Reading the interface of a minibinder against a GNAT acetyltransferase

The target is a GNAT family N-acetyltransferase from Bacillales. Its site combines helices rich in aromatic residues with several strands and their neighbouring loops.

Target sequence: MNISIIKATTEHVKEISRICSIGWRQTVEGFYTEEYQIKNVEFWYNHKRVAEDIVKGTYTHVALVDGRVAGTIGGTITEPGVSEIFVFYVDDVYRYKGIGRKLLDAFTKEHLKQGATEQYVSVQEGNELGIPFYKSRGFQQKEQNKRFWRRIPN

Starting binder, 90 residues: MSSRRLLREMSDGDIDALAELLDEAPTQESSRNSAPASIFRRAKSRVRESGLSASEVFRRLLAGELPPDAAEDFEEALSLLMSPYVQGAF

The predicted pose of the binder on its target:
Amino acid sequence: MNISIIKATTEHVKEISRICSIGWRQTVEGFYTEEYQIKNVEFWYNHKRVAEDIVKGTYTHVALVDGRVAGTIGGTITEPGVSEIFVFYVDDVYRYKGIGRKLLDAFTKEHLKQGATEQYVSVQEGNELGIPFYKSRGFQQKEQNKRFWRRIPN
Amino acid sequence: MSSRRLLREMSDGDIDALAELLDEAPTQESSRNSAPASIFRRAKSRVRESGLSASEVFRRLLAGELPPDAAEDFEEALSLLMSPYVQGAF
């Protein structure tokens, strides 16, 4: 299994849309109706919006496994020194193989070069697919809101 | 947040679609998480009390034209509608 991390481009729109739509719906299973889930992902993860968001830099990296897109991460520097993750999903077929760590490391290395010293991600309470991963990467819940935080390792 | 700034450039069609998404948002609590239902319920109640369409309310929110307490309720709902803050397994 050959894993590589590369910059997201508009060639990746279909696979990013598919992975994020399925991924988000899995994290909210049992919290929202199926109809709401479908409408939500169609609004945020349709191909036109994903393409626009790639161009704007909101999606930054994809993981390839044997040439196939297996995951994506994206986010920006929201304030001087502050990295924020806006989107981060690994295809369920490829989970638990270190792909998430590789995506996060590449993303974080880029933001470290831009002066980031701390990093945030918003995670809904009850997301059992995501929270253990973030804790293993040194994130911790900041106050009673949904945000997780870490100091960027150097 | 940069995604909130990007929402200020939304077309009227995008705002109408976002308003539709609010209309579909669940208001029944689940045993797993009751906060989203409460947030959506407050936002829907404010739309109803305003006498405006949800689209018009969102336009005023994005233009900074709502009273602070109403704006706060709609920003909480908007944050939930902007679903990218949920992450999958790795």
């Amino acid at each position: 299994m050959n894993i590589s991390i590369i910059k997201a481009t508009t060639e990746h729109v279909k696979e990013i849309s598919r992975i994020c739509s399925i991924g988000w719906r899995q994290t909210v299973e049992g919290f929202y109706t199926e109809e709401y889930q479908i409408k939500n992902v169609e609004f945020w993860y349709n191909h036109k919006r994903v393409a626009e968001d790639i161009v704007k830099g909101t999606y930054t990296h994809v993981a390839l496994v044997d040439g196939r897109v297996a995951g994506t991460i994206g986010g920006t520097i929201t304030e001087p020194g502050v990295s924020e993750i806006f989107v981060f999903y690994v295809d369920d077929v490829y989970r638990y193989k270190g792909i998430g760590r590789k995506l996060l490391d590449a993303f974080t290395k880029e933001h470290l070069k831009q002066g980031a010293t701390e990093q945030y991600v918003s995670v809904q309470e009850g997301n059992e697919l995501g929270i253990p991963f973030y804790k293993s990467r040194g994130f911790q819940q900041k106050e009673q809101n949904k945000r997780f935080w870490r100091r960027i390792p150097n | 947040m940069s995604s909130r700034r990007l929402l200020r450039e939304m077309s009227d069609g995008d705002i109408d679609a976002l308003a539709e998404l609010l209309d579909e948002a669940p208001t029944q609590e689940s045993s797993r998480n009751s906060a989203p239902a409460s947030i959506f319920r407050r936002a829907k109640s404010r739309v109803r009390e305003s006498g405006l369409s949800a689209s018009e309310v969102f336009r005023r929110l994005l233009a900074g034209e709502l009273p602070p307490d109403a704006a706060e309720d709609f920003e909480e709902a908007l944050s939930l509608l902007m679903s990218p803050y949920v992450q999958g397994a790795f």

All structures and outcomes here are computed, and none has been confirmed by experiment. Each variant is built on the current lead, the best design so far, and compared with it. Edited positions belong to the binder, and target residues are labelled as such.

P36, in helix 3, only grazes target Y32 and Q124. What does P36->D do to binding?

Prediction: Enhanced binding. Aspartate hydrogen-bonds to both residues and packs against target Y32. Its carboxylate probably helps by accepting hydrogen bonds that a proline side chain cannot. This becomes the current lead.

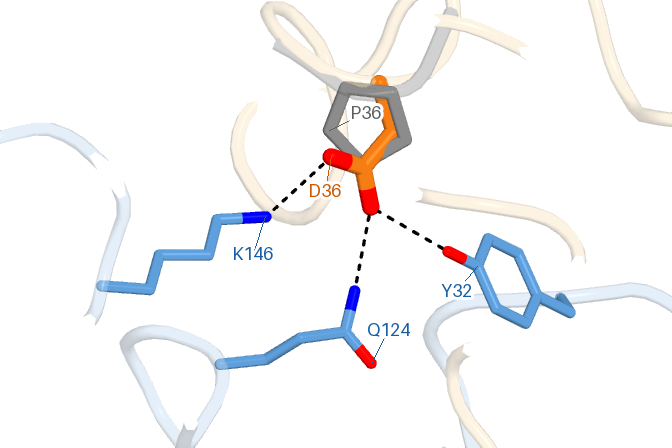
P36->D beside target Y32, Q124 and K146, with the old side chain gray, the new one orange and target residues blue. In every panel, a dashed line is a polar contact in that particular model; a bond that most other predictions lack is treated as absent in the text.

M1, at the binder's N-terminus, rests against target F86. What's the verdict on M1->Q?

Prediction: No real change. Glutamine finds no lasting partner, suggesting that the methionine contact contributes little. The edit is dropped.

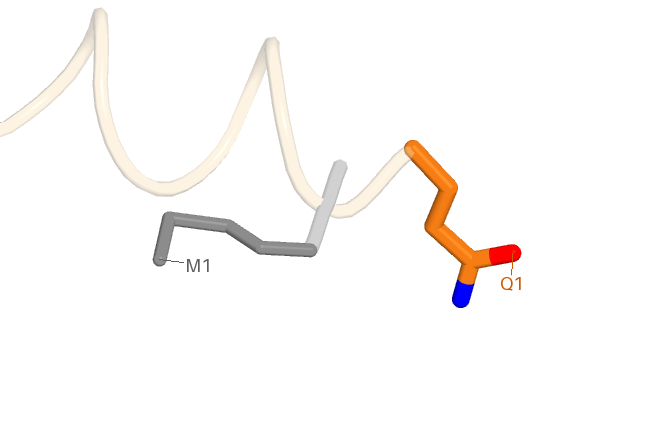
M1->Q, with the old binder laid onto the new pose and no target residue near enough to draw.

V86, in helix 5, packs against target F86 and S122 and shares a backbone hydrogen bond with the former. Will V86->L bind worse?

Prediction: No, better. Leucine hardly reaches target F86, but binder G88 takes over the backbone bond and binder Q87 now meets target S122. The gain may come from the tail settling differently along the strands. The edit is kept.

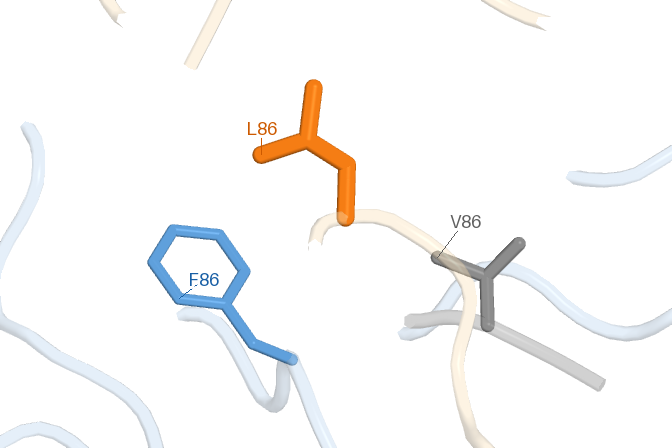
V86->L near target F86, with the old binder laid onto the new pose.

Y85, in helix 5, touches target W44 and D53 and hydrogen-bonds to target T58. In the tail, Q87 touches target S122, while F90 lies against target F88, Y89, L129, G130 and F133. Is binding impaired by Y85->M/Q87->R/F90->L?

Prediction: Not at all; it is enhanced. Methionine packs against target W44, Y45 and V87, and arginine against target S122, V123 and K146, despite the lysine's like charge. Leucine keeps a backbone bond to target F88 and packs on target Y89. Flexible chains may fit these surfaces better, though no single edit can be credited. All three are kept.

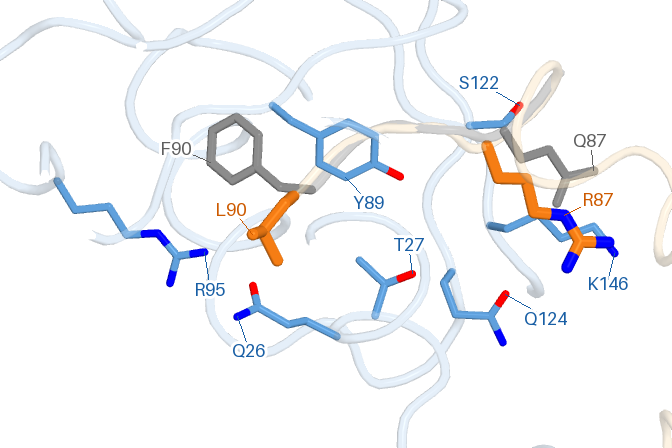
F90->L and Q87->R with target Q26, T27, Y89, R95, S122, Q124 and K146.

S83, in helix 5, hydrogen-bonds to target W24, and M85 and R87 sit as just described. How does S83->M/M85->K/R87->V compare with the current lead?

Prediction: It binds more weakly. M83 trades the hydrogen bond for packing, K85 forms a salt bridge with target D53 but leaves target Y45 and V87, and the new valine touches target S122, V123 and Q124. Binder G88 also loses its backbone bonds to target F86 and F88. Such losses may outweigh the salt bridge, and the edits are discarded.

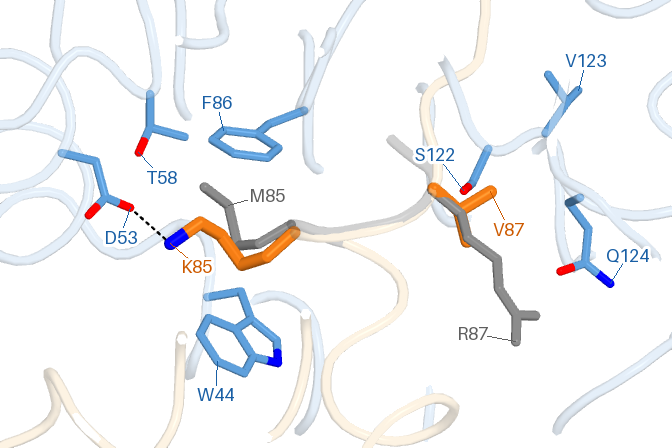
R87->V and M85->K with target W44, D53, T58, F86, S122, V123 and Q124.

L18, in helix 2, packs against target F43. How does affinity respond to L18->F?

Prediction: Affinity holds steady. The ring also reaches target W44, but binder L21 loses target Y36 and binder E24 loses its salt bridge, perhaps cancelling the gain. Leucine stays.

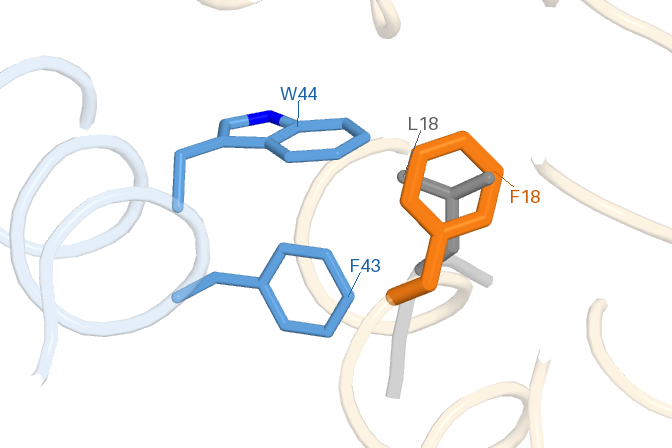
L18->F beside target F43 and W44.

L6 in helix 1 and S34 in helix 3 have no stable target partners. E24, in helix 2, forms a salt bridge with target K39 but sits near the negative target E35. What does L6->I/E24->F/S34->E do to binding?

Prediction: Enhanced binding. Isoleucine reaches target W44, phenylalanine lies against target E35 and K39, and E34 makes no lasting contact. Added packing and relief of charge repulsion are plausible causes, though their shares are unknown. This becomes the current lead.

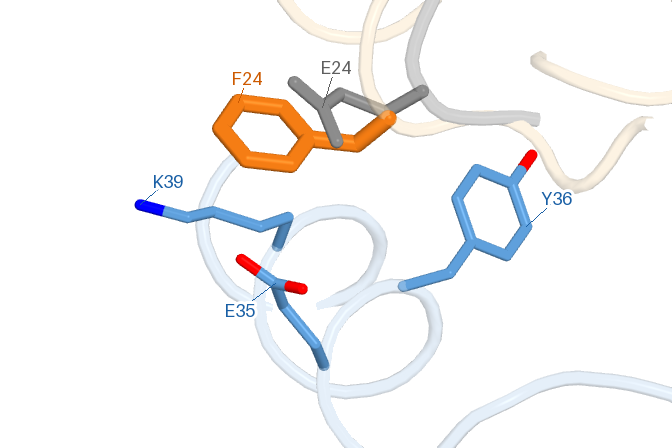
E24->F beside target E35, Y36 and K39.

L81, in helix 5, packs against target Y36 while its backbone hydrogen-bonds to target N40 and W44. What's the verdict on L81->Y?

Prediction: Much weaker binding. Tyrosine still touches target Y36, but the bond to target N40 disappears, and binder M85 and R87 lose packing. The ring may be too bulky for the helix to seat well. Leucine stays.

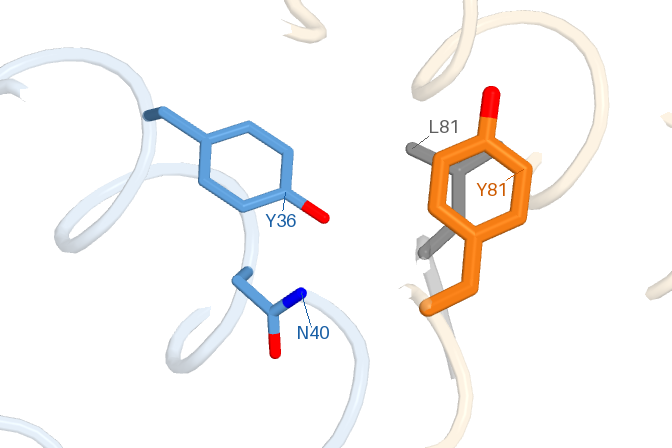
L81->Y beside target Y36 and N40.

R32, in a loop, hydrogen-bonds to the backbone of target E29 and touches target G30 and F31. Will R32->Q bind worse?

Prediction: No, about equally. Glutamine retains only the contact with target F31, so the arginine's hydrogen bond appears dispensable. The current lead is unchanged.

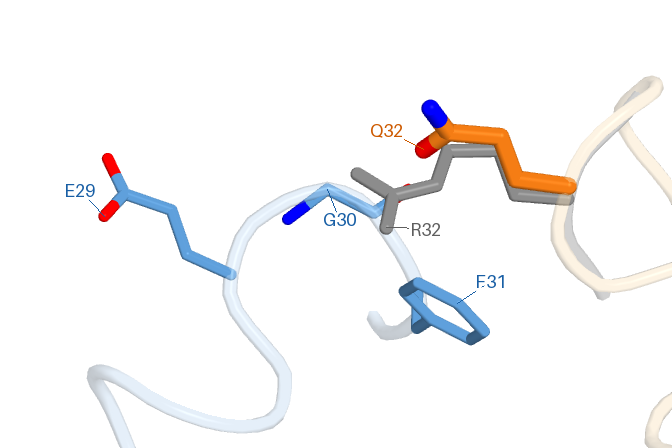
R32->Q with target E29, G30 and F31.

A89, in the tail, bonds through its backbone to target N127. Is binding impaired by A89->S?

Prediction: No, it is preserved. The hydroxyl adds hydrogen bonds to target Y134 and the backbone of target S122, which may only repay the cost of shedding water. Alanine stays.

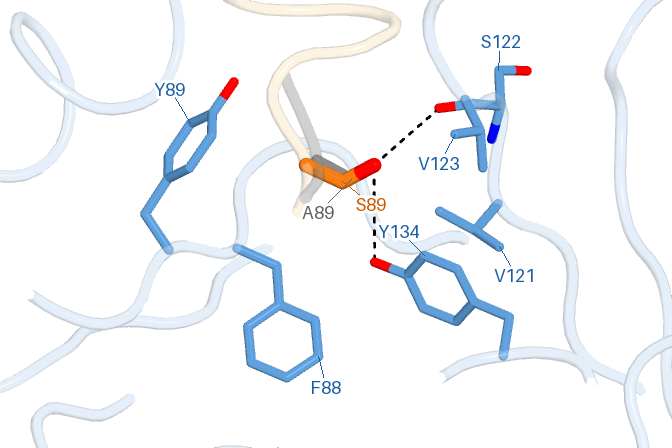
A89->S with target F88, Y89, V121, S122, V123 and Y134.

L21, in helix 2, packs against target Y36, K39 and N40. S30, in a loop, skims target G30, and M82, in helix 5, rests on target W44. How does L21->D/S30->T/M82->F compare with the current lead?

Prediction: It binds far more weakly. T30 and F82 keep their predecessors' contacts, but aspartate scarcely touches the target, and binder L18 loses target F43. Putting a short, charged side chain into a packing position is the likeliest cause, though it is not tested alone. None is kept.

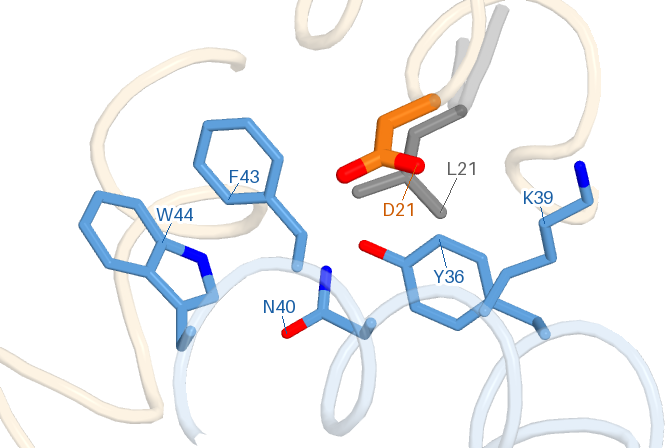
L21->D with target Y36, K39, N40, F43 and W44.

L81 lies against target Y36, with backbone bonds to target N40 and W44. How does affinity respond to L81->V?

Prediction: Affinity falls sharply. Both backbone bonds survive, but valine no longer reaches target Y36. Taken with the tyrosine result, this suggests a space closely matched to leucine, which stays.

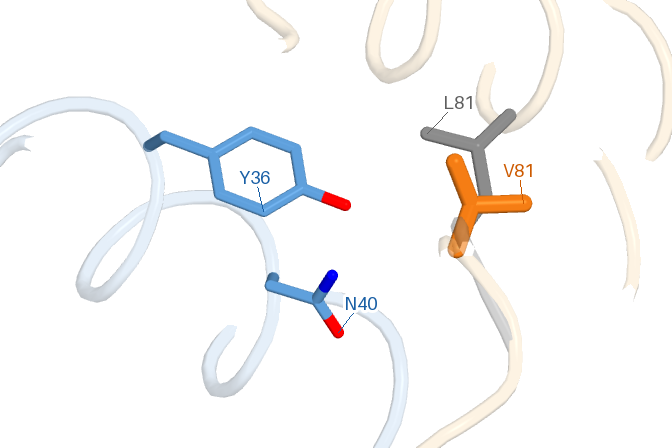
L81->V beside target Y36 and N40.

F40, in helix 3, only brushes target Y36. What does F40->L do to binding?

Prediction: Reduced binding. Leucine has no lasting target contact. So small a change in contacts hardly explains the result; the ring may support the binder's own fold. The edit is dropped.

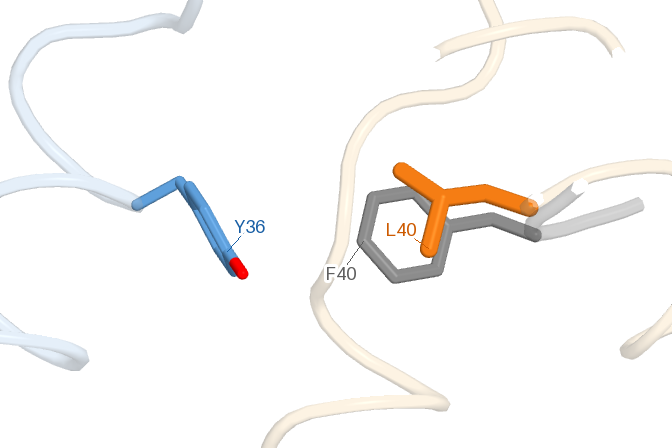
F40->L near target Y36.

F24, in helix 2, covers target E35 and K39. What's the verdict on F24->L?

Prediction: Weaker binding. Leucine keeps target K39 but loses target E35, suggesting that the ring's breadth matters beyond simply being uncharged. Phenylalanine stays.

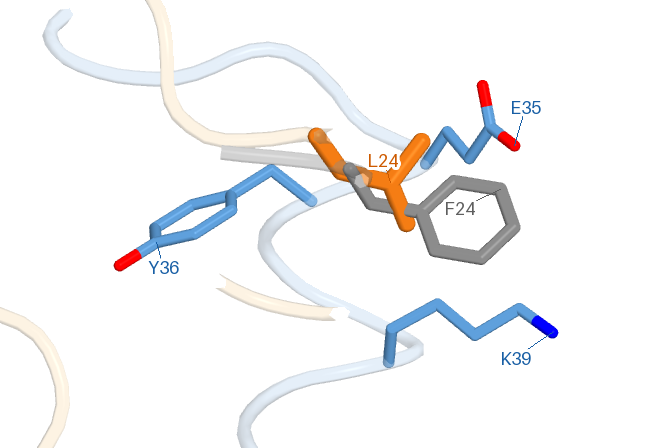
F24->L beside target E35, Y36 and K39.

R5, in helix 1, has no stable target partner, D36 hydrogen-bonds to target Y32, and L81 packs against target Y36. Will R5->I/D36->V/L81->F bind worse?

Prediction: Yes, much worse. Isoleucine reaches target T78, valine touches target Y32 without the hydrogen bond, and F81 keeps leucine's contacts. The lost bond and another ring at position 81 are both plausible causes and cannot be separated. All three are discarded.

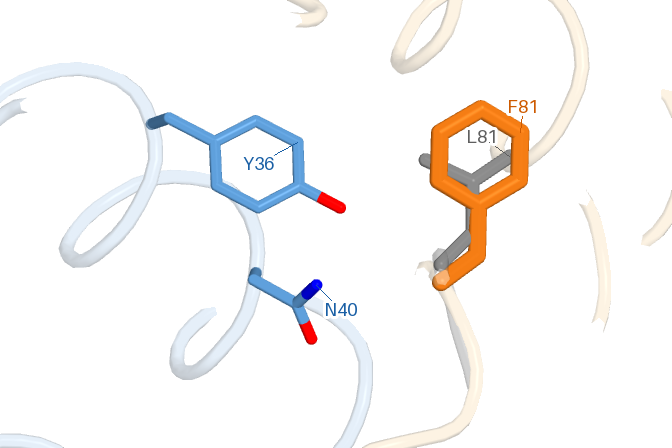
L81->F beside target Y36 and N40.

G88, in the tail, makes backbone hydrogen bonds to target F86, F88 and Y89. Is binding impaired by G88->R?

Prediction: Yes, severely. Those bonds vanish, arginine only grazes target F88 and Y89, and binder R87 loses target S122 and V123. Having no side chain probably lets glycine lie close enough to pair with this strand. Glycine stays.

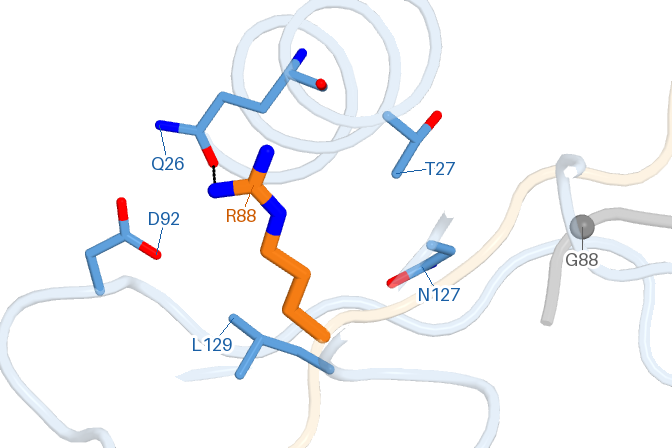
G88->R with target Q26, T27, D92, N127 and L129, the old binder laid onto the new pose.

R87, in the tail, packs against target S122 and V123 and hydrogen-bonds to target Q124. How does R87->Q compare with the current lead?

Prediction: It binds more weakly. Glutamine keeps target S122 and gains a backbone bond to target F86, but loses target V123 and Q124, while binder G88 changes partners. Arginine's reach may hold the tail in place, so it stays.

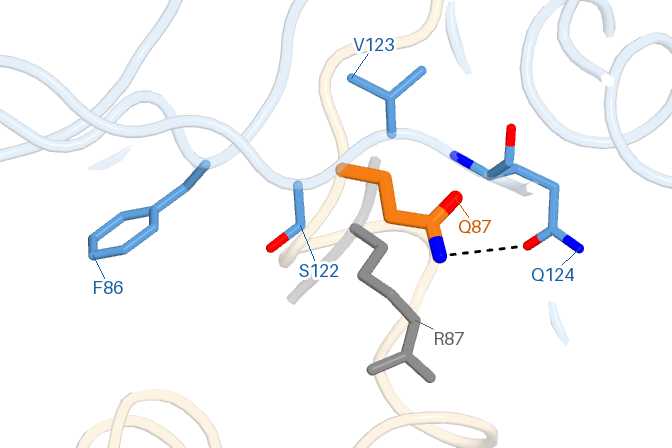
R87->Q with target F86, S122, V123 and Q124.

G88 pairs with the target strand, A89 and L90 make backbone bonds to target N127, and L90 also touches target F88 and Y134. How does affinity respond to G88->R/A89->G/L90->A?

Prediction: Affinity falls sharply. Arginine now packs against target F86, V87 and V121, and G89 bonds to target Y89, but A90 makes only glancing contacts and the backbone pairing with target F88 is gone. Since G88->R alone is similarly costly, it may account for much of the loss. None is kept.

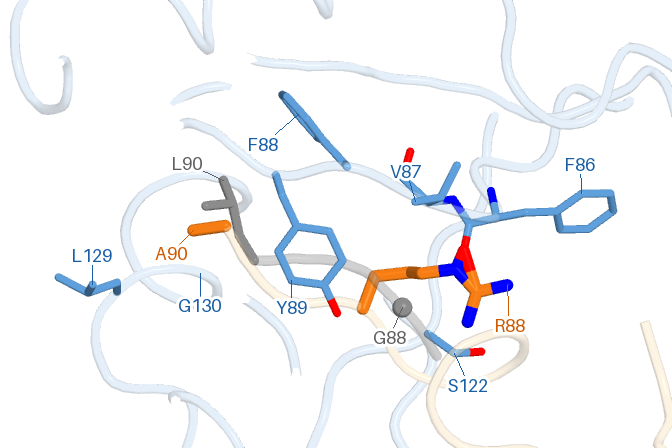
G88->R and L90->A with target F86, V87, F88, Y89, S122, L129 and G130.

The best design overall is the lead formed by L6->I/E24->F/S34->E, which also carries P36->D, V86->L and Y85->M/Q87->R/F90->L. It is predicted to bind far better than the start, with a confidently modelled interface.

Final binder: MSSRRILREMSDGDIDALAELLDFAPTQESSRNEADASIFRRAKSRVRESGLSASEVFRRLLAGELPPDAAEDFEEALSLLMSPMLRGAL

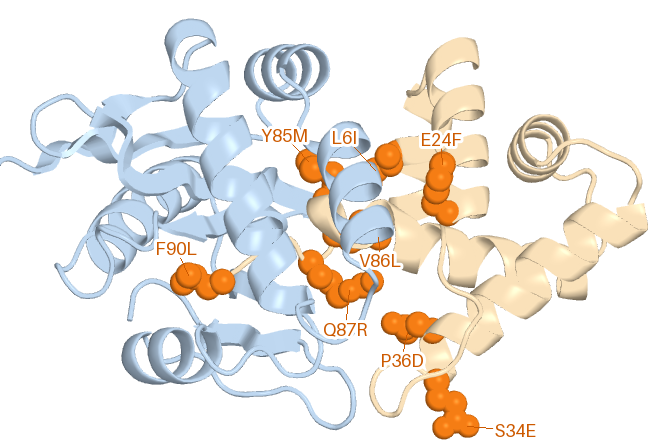
The final complex, with the target pale blue, the binder pale orange and side chains that differ from the start as orange spheres.

Against the target's helices, the predictions favor hydrophobic packing of the right size: leucine at binder positions 21 and 81 against target Y36, and phenylalanine at 24 across target E35 and K39. Binder I6, M10, L18, M82 and M85 cover the aromatic patch of target F43 and W44. Polar partners suit other spots, with aspartate favored at binder position 36 for target Y32, and binder S83 bonding to target W24.

Along the strands, the predictions favor a tail that pairs through its backbone, with leucine at binder position 86, arginine at 87 reaching target S122 to Q124, and glycine at 88. They argue against valine or aromatic rings at 81, arginine at 88, leucine at 24 or 40 and, less certainly, aspartate at 21. Extra contacts at binder positions 18 and 89 bring no predicted gain.